Substitutions in a helical minibinder against a ubiquitin-like protein

The binder covers a face of beta strands and neighbouring loops on its target, a ubiquitin-like protein from Clupeocephala. It is an 88-residue minibinder that lays two helices across this surface.

Target sequence: MTSQRDLDTVNLRLILVSGKTQDFTFSPNDSATDIARHVFENWPAGWEEESVSSPSILRLIFQGRFLHGNVTLGALKLPPGRTTVMHLVARETLPEPNSHGQRNREKTTESSCCLLL

Starting binder sequence: NRRRRRRRRRLRRMFKMLLEMLDELEEDMYEIQELMQEAEGGSEEEEEEIERKLRRYRRKRRKYERMWKEFMEMWQEFLEEEEEERAA

Predicted starting complex, target first:
């Protein structure tokens, strides 16, 4: 019964946009969806300002990429016993690309001299 | 202190900008994958369009990845400074 647990654990450090962090331990068989659900159900003390309404809006970012929900930690080939850093973000709504439209900034037609005749 | 709060706020803004860029990259890849599926039996014109989109996507991805690396470095420095202050 020795050292069986050491082979089956993945240590993650999850970082929020606010900068708050929390370490969690998972199995290589846990998917990104499983991780989001676990964190939602075991929401850390001190993260109350970052609370979300559902685990389905939590996304993991690893090495600058979103993890698809069915990706398991084992598929990432992480060494056991080493803490891996990931970001946990909320996409609370399916926002309209209004902020993208505002970023276009060139919506107005400048050829009609509406202000500068 | 005031300097620490300003840096944390700056890092949060940078992170939010990176998330928007990442969302755009994901949408672009989805579009490209959809076009590749629709180009079953594909003409040269369809293949060239897909290749142009892939080249544009790769350029945007590289810019994003450089900015992500810089953000992670700044973030690590901020966390190390915070830890030193807590230990003091």
């Amino acid at each position: 019964m020795t050292s069986q647990r050491d082979l089956d654990t993945v240590n993650l450090r999850l970082i929020l946009v606010s900068g708050k962090t929390q370490d969690f331990t998972f199995s290589p068989n846990d998917s990104a969806t499983d991780i989001a659900r676990h964190v939602f159900e075991n929401w850390p003390a001190g993260w109350e300002e970052e609370s979300v309404s559902s685990p389905s809006i939590l996304r993991l970012i690893f090495q600058g990429r979103f993890l698809h929900g069915n990706v398991t930690l084992g598929a990432l080939k992480l060494p056991p016993g080493r803490t891996t850093v990931m970001h946990l973000v909320a996409r609370e709504t399916l926002p309209e690309p209004n902020s993208h439209g505002q970023r276009n900034r060139e919506k107005t037609t400048e050829s009609s001299c509406c202000l500068l005749l | 202190n005031r300097r620490r709060r300003r840096r944390r706020r700056r890092l949060r803004r940078m992170f939010k900008m990176l998330l928007e860029m990442l969302d755009e990259l994901e949408e672009d890849m989805y579009e490209i994958q959809e076009l590749m599926q629709e180009a079953e039996g594909g003409s040269e014109e369809e293949e060239e369009e897909i290749e142009r989109k892939l080249r544009r996507y790769r350029r945007k991805r590289r810019k994003y990845e450089r900015m992500w690396k810089e953000f992670m470095e700044m973030w690590q420095e901020f966390l190390e400074e915070e830890e030193e202050e807590r230990a003091a």

Every structure and every verdict on binding here comes from computation, and none from measurement. Substitutions always refer to the binder, and each design is built on and compared with the running best, initially the starting sequence.

1. Q: Should R12E/F15L be avoided? A: Yes, predicted binding drops. Binder R12 rests against target V17 and S18 and hydrogen-bonds to the S18 backbone, whereas glutamate only touches S18. Binder F15 spans target V17, H87 and V89, but the smaller leucine reaches only V17. Either loss could explain the drop, even though binder R8 takes over the backbone bond.

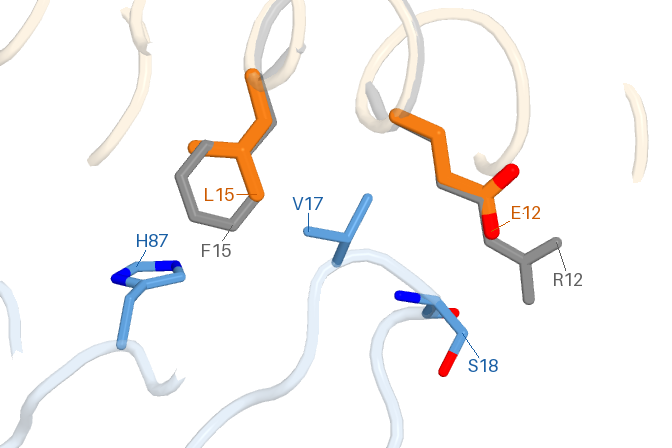
R12E/F15L near target V17, S18 and H87, with old side chains in gray, new ones in orange and target residues in blue. These views use one predicted model apiece and draw its polar contacts as dashes; the text goes by what most predictions agree on, which may be fewer bonds.

2. Q: Is binding better after E24K, or not? A: Not better; it is predicted to be about the same. Neither side chain holds a steady contact with the target, which probably makes the charge reversal harmless. Binder Y30 gains a contact with target P97, to no evident benefit.

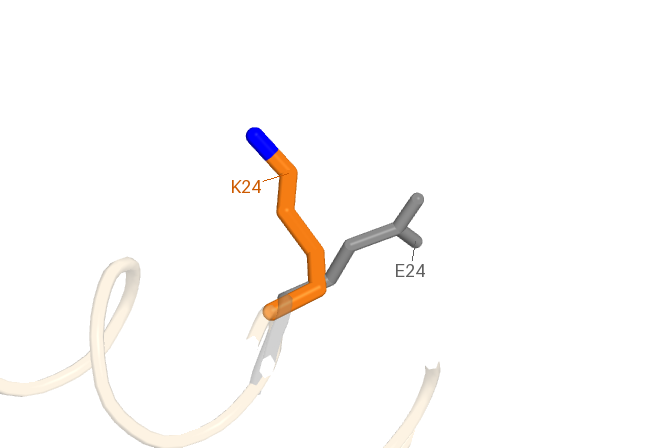
E24K, with no target residue close enough to be drawn.

3. Q: Would L22I be considered an affinity-maturing change? A: No, it erodes predicted affinity. Binder L22 lies against target I61 and F66, and the isoleucine design cannot be placed reliably. Both side chains are hydrophobic and equal in size, so shape is the likelier problem: isoleucine branches next to the backbone and suits a helix less well.

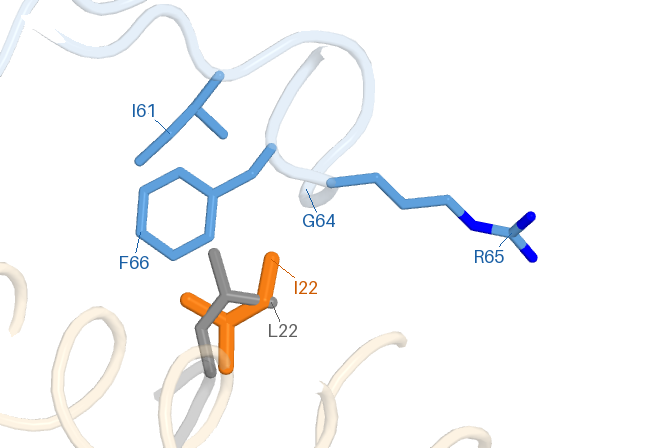
L22I laid onto the earlier pose, near target I61, G64, R65 and F66.

4. Q: Should W68L be avoided? A: Yes, predicted binding falls steeply. The broad rings of binder W68 cover target I61, G64 and H87, linking the strands to a loop. With leucine, no dependable bound arrangement emerges. Presumably a smaller side chain cannot fill this space, where the target's glycine leaves the backbone exposed.

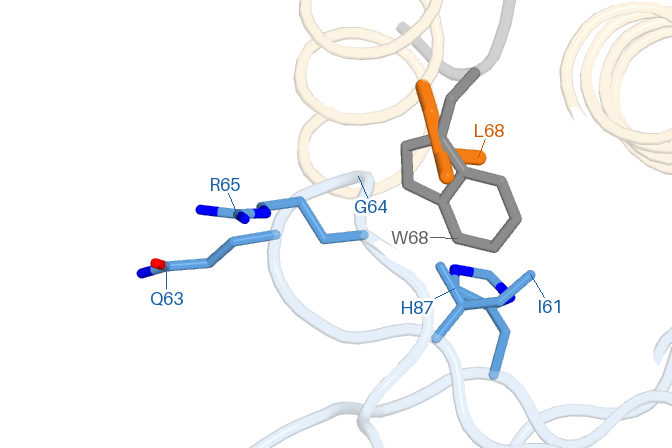
W68L near target I61, Q63, G64, R65 and H87.

5. Q: Is binding better after L79A, or not? A: Not better; computed binding is essentially unchanged. Binder L79 only grazes target G19, and alanine makes no lasting contact as the binder shifts. The leucine seems to contribute little, and the starting sequence remains the running best.

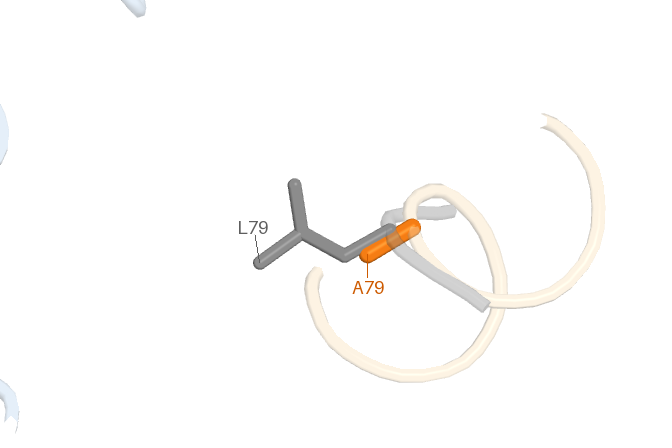
L79A, with no target residue near enough to appear.

6. Q: Should M72D be avoided? A: No, it boosts predicted binding and is carried forward. Binder M72 leans on target H87, while aspartate hydrogen-bonds to it, a natural pairing for histidine's polar ring. The binder also moves: its R8 bonds to the target S18 backbone, and its W75 and L79 meet target S18 and G19, respectively. The gain may come from the H87 bond, the new seating or both.

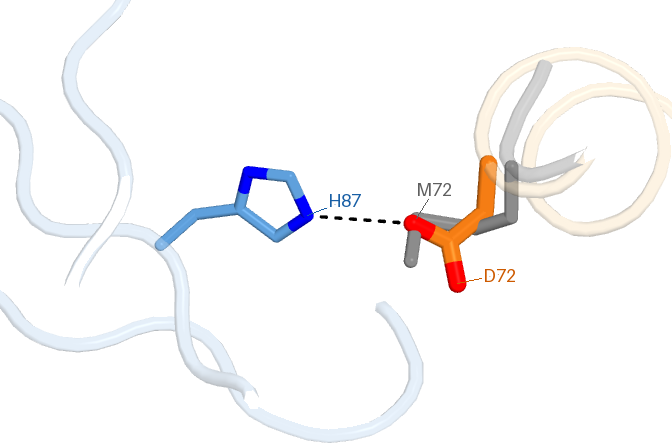
M72D beside target H87.

7. Q: Would R61W/L79Q count as affinity maturation? A: No, modelled affinity erodes badly. Binder R61 touches target R65 despite their like charges, and binder L79 now sits on target G19. The new design has no trustworthy placement. Tryptophan may crowd the loop, or polar glutamine may spoil a nonpolar contact, but the effects cannot be separated.

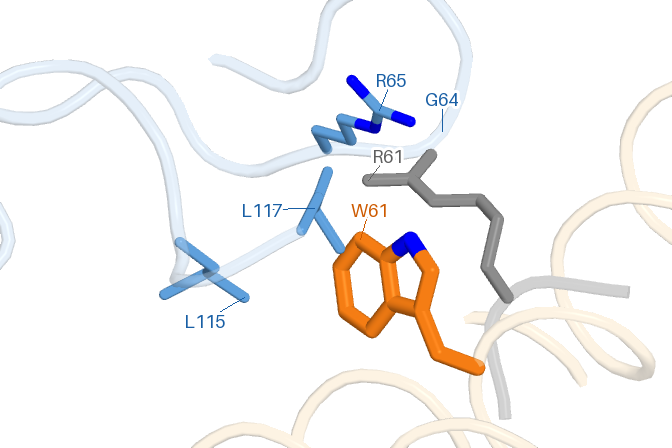
R61W near target G64, R65, L115 and L117.

8. Q: Is binding better after R61D/K69R, or not? A: Better, yes, in the prediction, and both substitutions join the running best. Binder D61 replaces a like-charge encounter with a salt bridge to target R65, while position 69 has no steady contact before or after. As the binder shifts, its Y64 meets target R65, and its R8 and D72 lose their hydrogen bonds. Charge matching is a plausible explanation, though neither substitution is tested alone here.

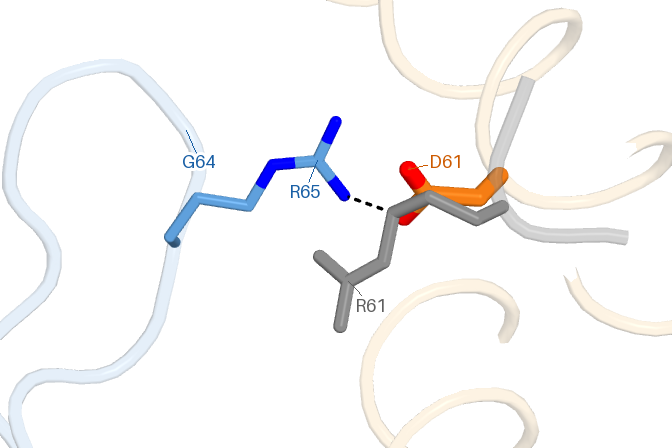
R61D near target G64 and R65.

9. Q: Would R12V/Y64L be considered an affinity-maturing change? A: No, predicted affinity falls sharply. Binder Y64 hydrogen-bonds to the target G64 backbone and lies against G64 and R65; leucine, lacking both ring and hydroxyl, keeps none of this. Binder R12 rests on target V17 and S18, which valine merely brushes, along with G19. The shifted binder gains contacts with target L16 and H87, but they evidently do not compensate.

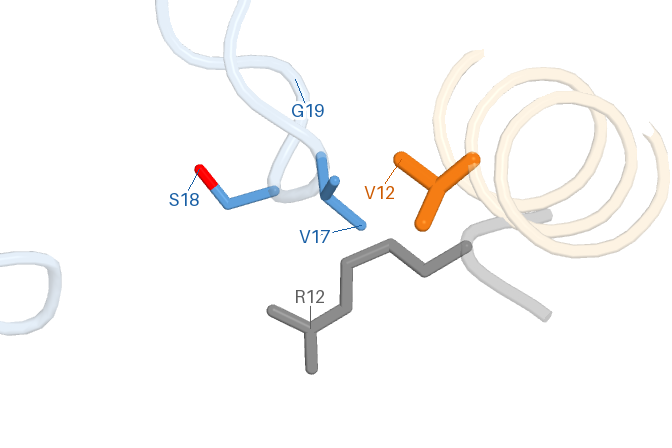
R12V near target V17, S18 and G19.

10. Q: Should R12V/L79F be avoided? A: No, it raises predicted binding, and this becomes the running best. Binder V12 again only skims its loop. Where binder L79 touches just target I15, phenylalanine spreads across R13, I15, T21 and V85. The binder resettles, bringing its F15 onto target I61 and its F71 onto target H87. Wider coverage of the strands probably drives the gain. Since R12V also appears in design 9, Y64L is the likelier cause of that decline.

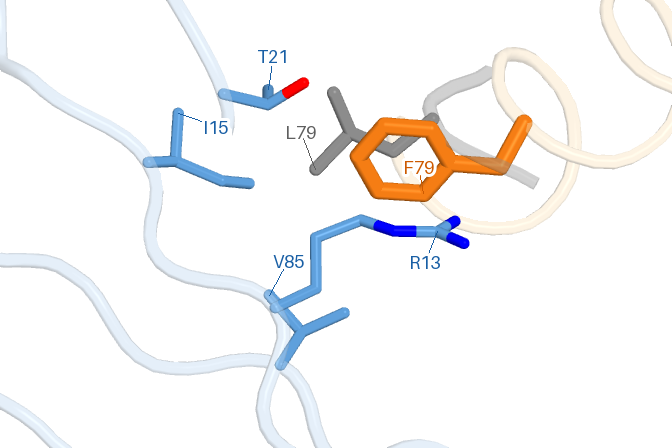
L79F among target R13, I15, T21 and V85.

11. Q: Is binding better after D61Q, or not? A: Not better; the prediction hardly moves. Glutamine gives up the salt bridge to target R65, and binder E26 loses contact with target F66. The bridge therefore appears dispensable in the running best.

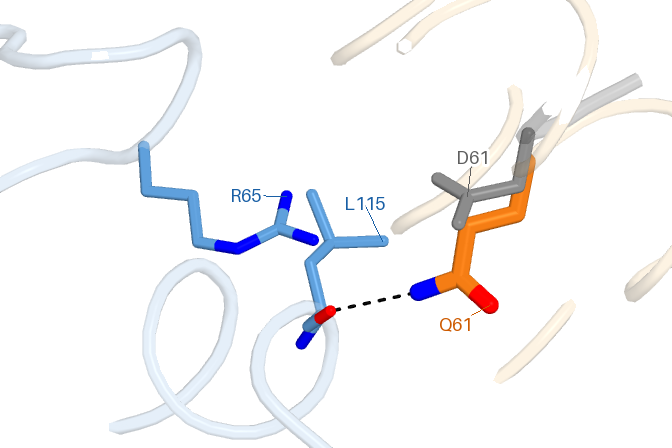
D61Q near target R65 and L115.

12. Q: Would M29E/Y57W count as affinity maturation? A: No, computed affinity stays flat. Neither original residue has a steady target contact. In a shifted pose, binder E29 reaches target R105, though without a salt bridge, and binder W57 finds no partner. Aromatic bulk seems to add nothing unless it meets a surface.

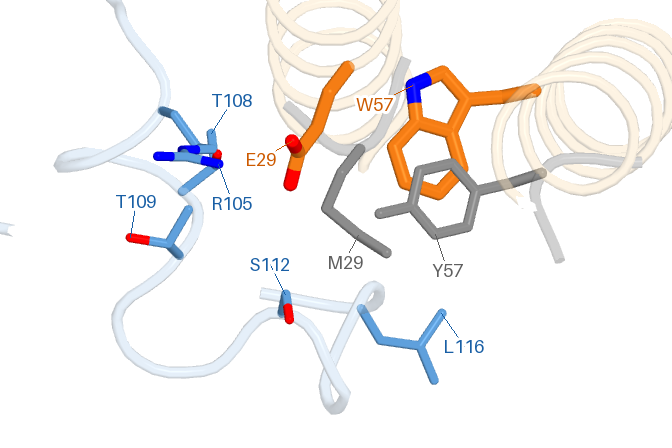
M29E/Y57W near target R105, T108, T109, S112 and L116.

13. Q: Should Q76L be avoided? A: Not necessarily; it is predicted to be neutral. Although it adjoins binder W75, position 76 makes no stable target contact as glutamine or leucine, so the added hydrophobic surface apparently goes unused.

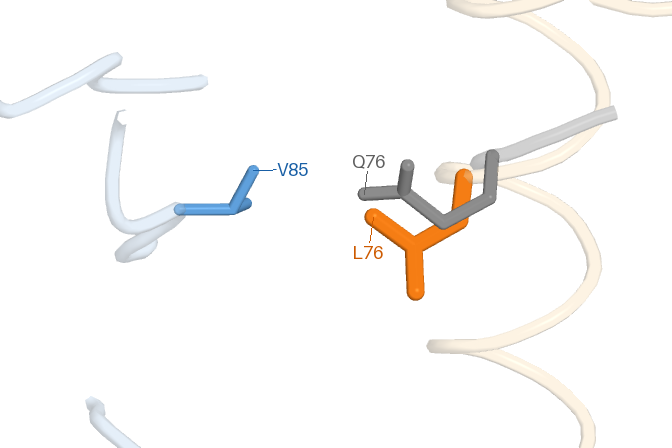
Q76L near target V85.

14. Q: Is binding better after D61R, or not? A: Not better; modelled binding is about level. Restoring arginine exchanges the salt bridge for a positive charge close to target R65, yet costs little. The contacts do not explain this tolerance, which cautions against crediting design 8 to charge matching alone.

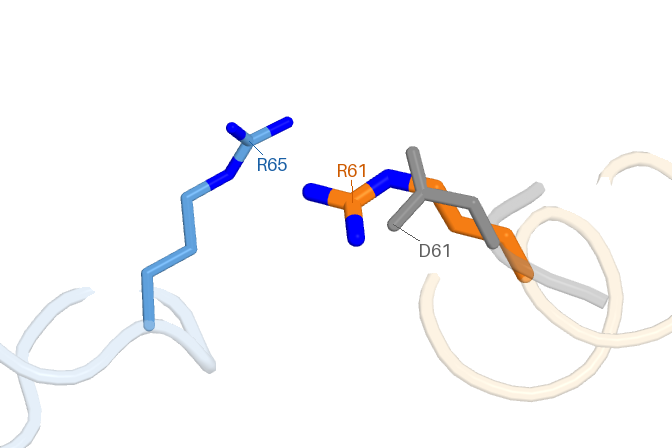
D61R beside target R65.

15. Q: Would L22K be considered an affinity-maturing change? A: No, predicted affinity holds steady. The pose shifts, but lysine lies against target F66 as leucine does, presumably using its hydrocarbon stem. Together with L22I, this suggests that branching near the backbone matters more than a charged tip, although the two are tested in different backgrounds.

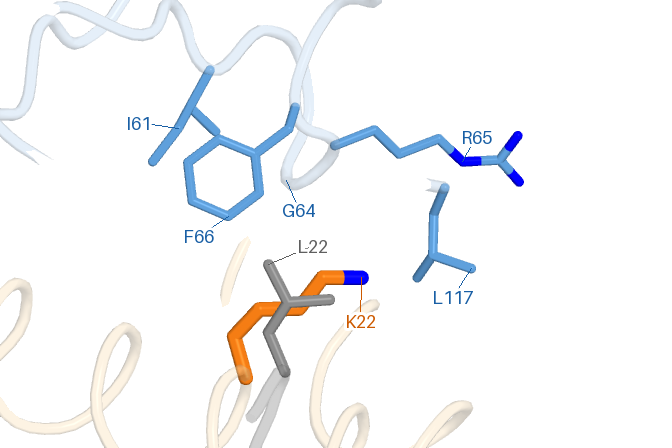
L22K near target I61, G64, R65, F66 and L117.

16. Q: Should K16A/E65A be avoided? A: Not necessarily; the computed effect is neutral. The alanines remove binder K16's contact with target V17 and binder E65's salt bridge to target R65. Both may be minor interactions, or the accompanying shift, which brings binder R8 onto target G19, may offset their loss.

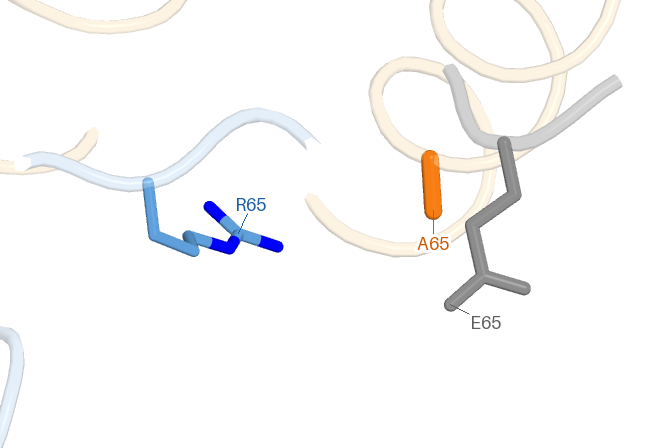
E65A beside target R65.

17. Q: Is binding better after E34N/Y57I, or not? A: Not better; it is expected to stay much the same. Binder E34 has only a glancing contact with target N104, which asparagine drops, and position 57 engages nothing steadily in either form. There seems little to lose, and binder V12 settling against target S18 brings no clear gain.

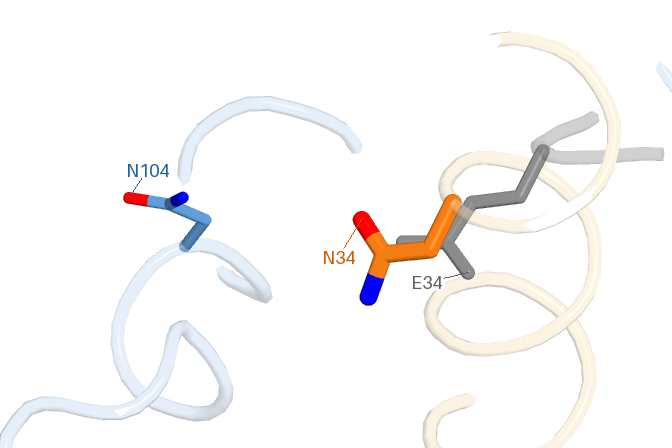
E34N near target N104.

18. Q: Would D61L count as affinity maturation? A: No, modelled affinity stays flat. Leucine trades the salt bridge for faint contacts with target R65 and L115, while a shift brings binder Y57 against L115. Position 61 thus appears to tolerate a medium-sized nonpolar side chain too.

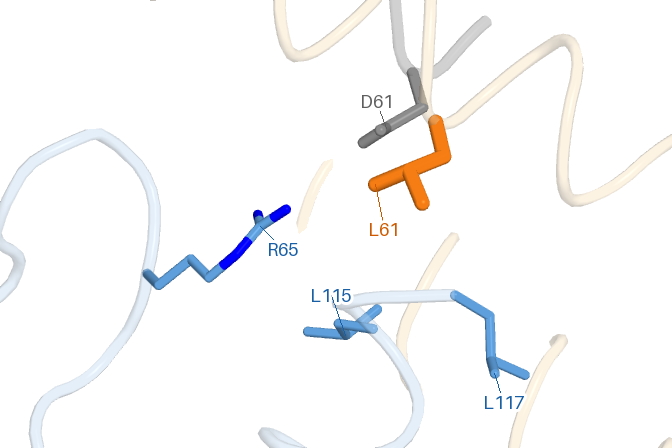
D61L near target R65, L115 and L117.

19. Q: Should D23A/D61N be avoided? A: Not necessarily; it is neutral in the prediction. Binder D23 loses its salt bridge to target R91, with alanine just grazing target P95 in a shifted pose. Binder N61 hydrogen-bonds to target R65 in place of aspartate's bridge. Neither ion pair appears essential.

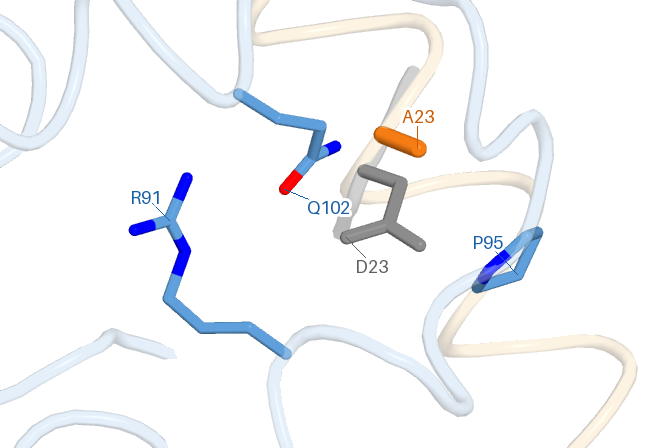
D23A near target R91, P95 and Q102.

The overall best is design 10, which carries R12V/R61D/K69R/M72D/L79F. It is predicted to bind far better than the starting sequence, and its interface is modelled with confidence.

Final binder sequence: NRRRRRRRRRLVRMFKMLLEMLDELEEDMYEIQELMQEAEGGSEEEEEEIERKLRRYRRKDRKYERMWREFDEMWQEFFEEEEEERAA

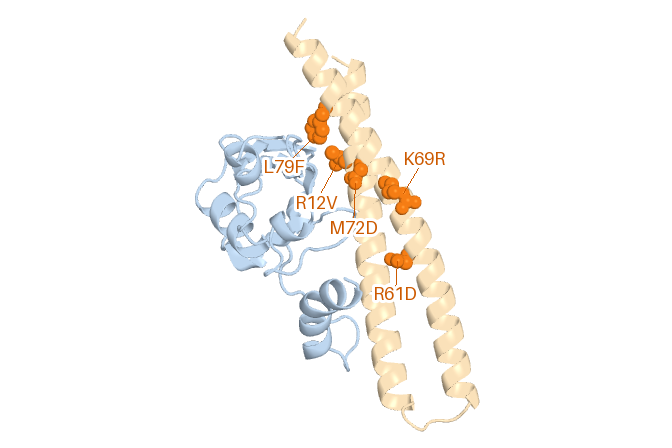
The whole final complex, with the target in pale blue, the binder in pale orange and side chains that differ from the start as orange spheres.

The predictions favor a binder that covers this target's strands and adjoining loops with aromatic side chains. Binder W68, over target I61, Q63, G64 and H87, has the most direct support. Paired substitutions also argue for binder F15 against target V17, I61, H87 and V89, binder Y64 bonded to the target G64 backbone, and binder F79 across target R13, I15, T21 and V85. Binder F71 and W75 add to the cover around target H87, though neither is varied.

Around this core, the predictions prefer aspartate to methionine at binder position 72, even though its hydrogen bond does not persist, and accept leucine or lysine at position 22 against target F66. The salt bridges from binder positions 23, 61 and 65 each look replaceable, and positions with little target contact offer no evident gain. The changes to avoid are leucine in place of W68, probably also in place of F15 or Y64, isoleucine at position 22, and the combination R61W/L79Q.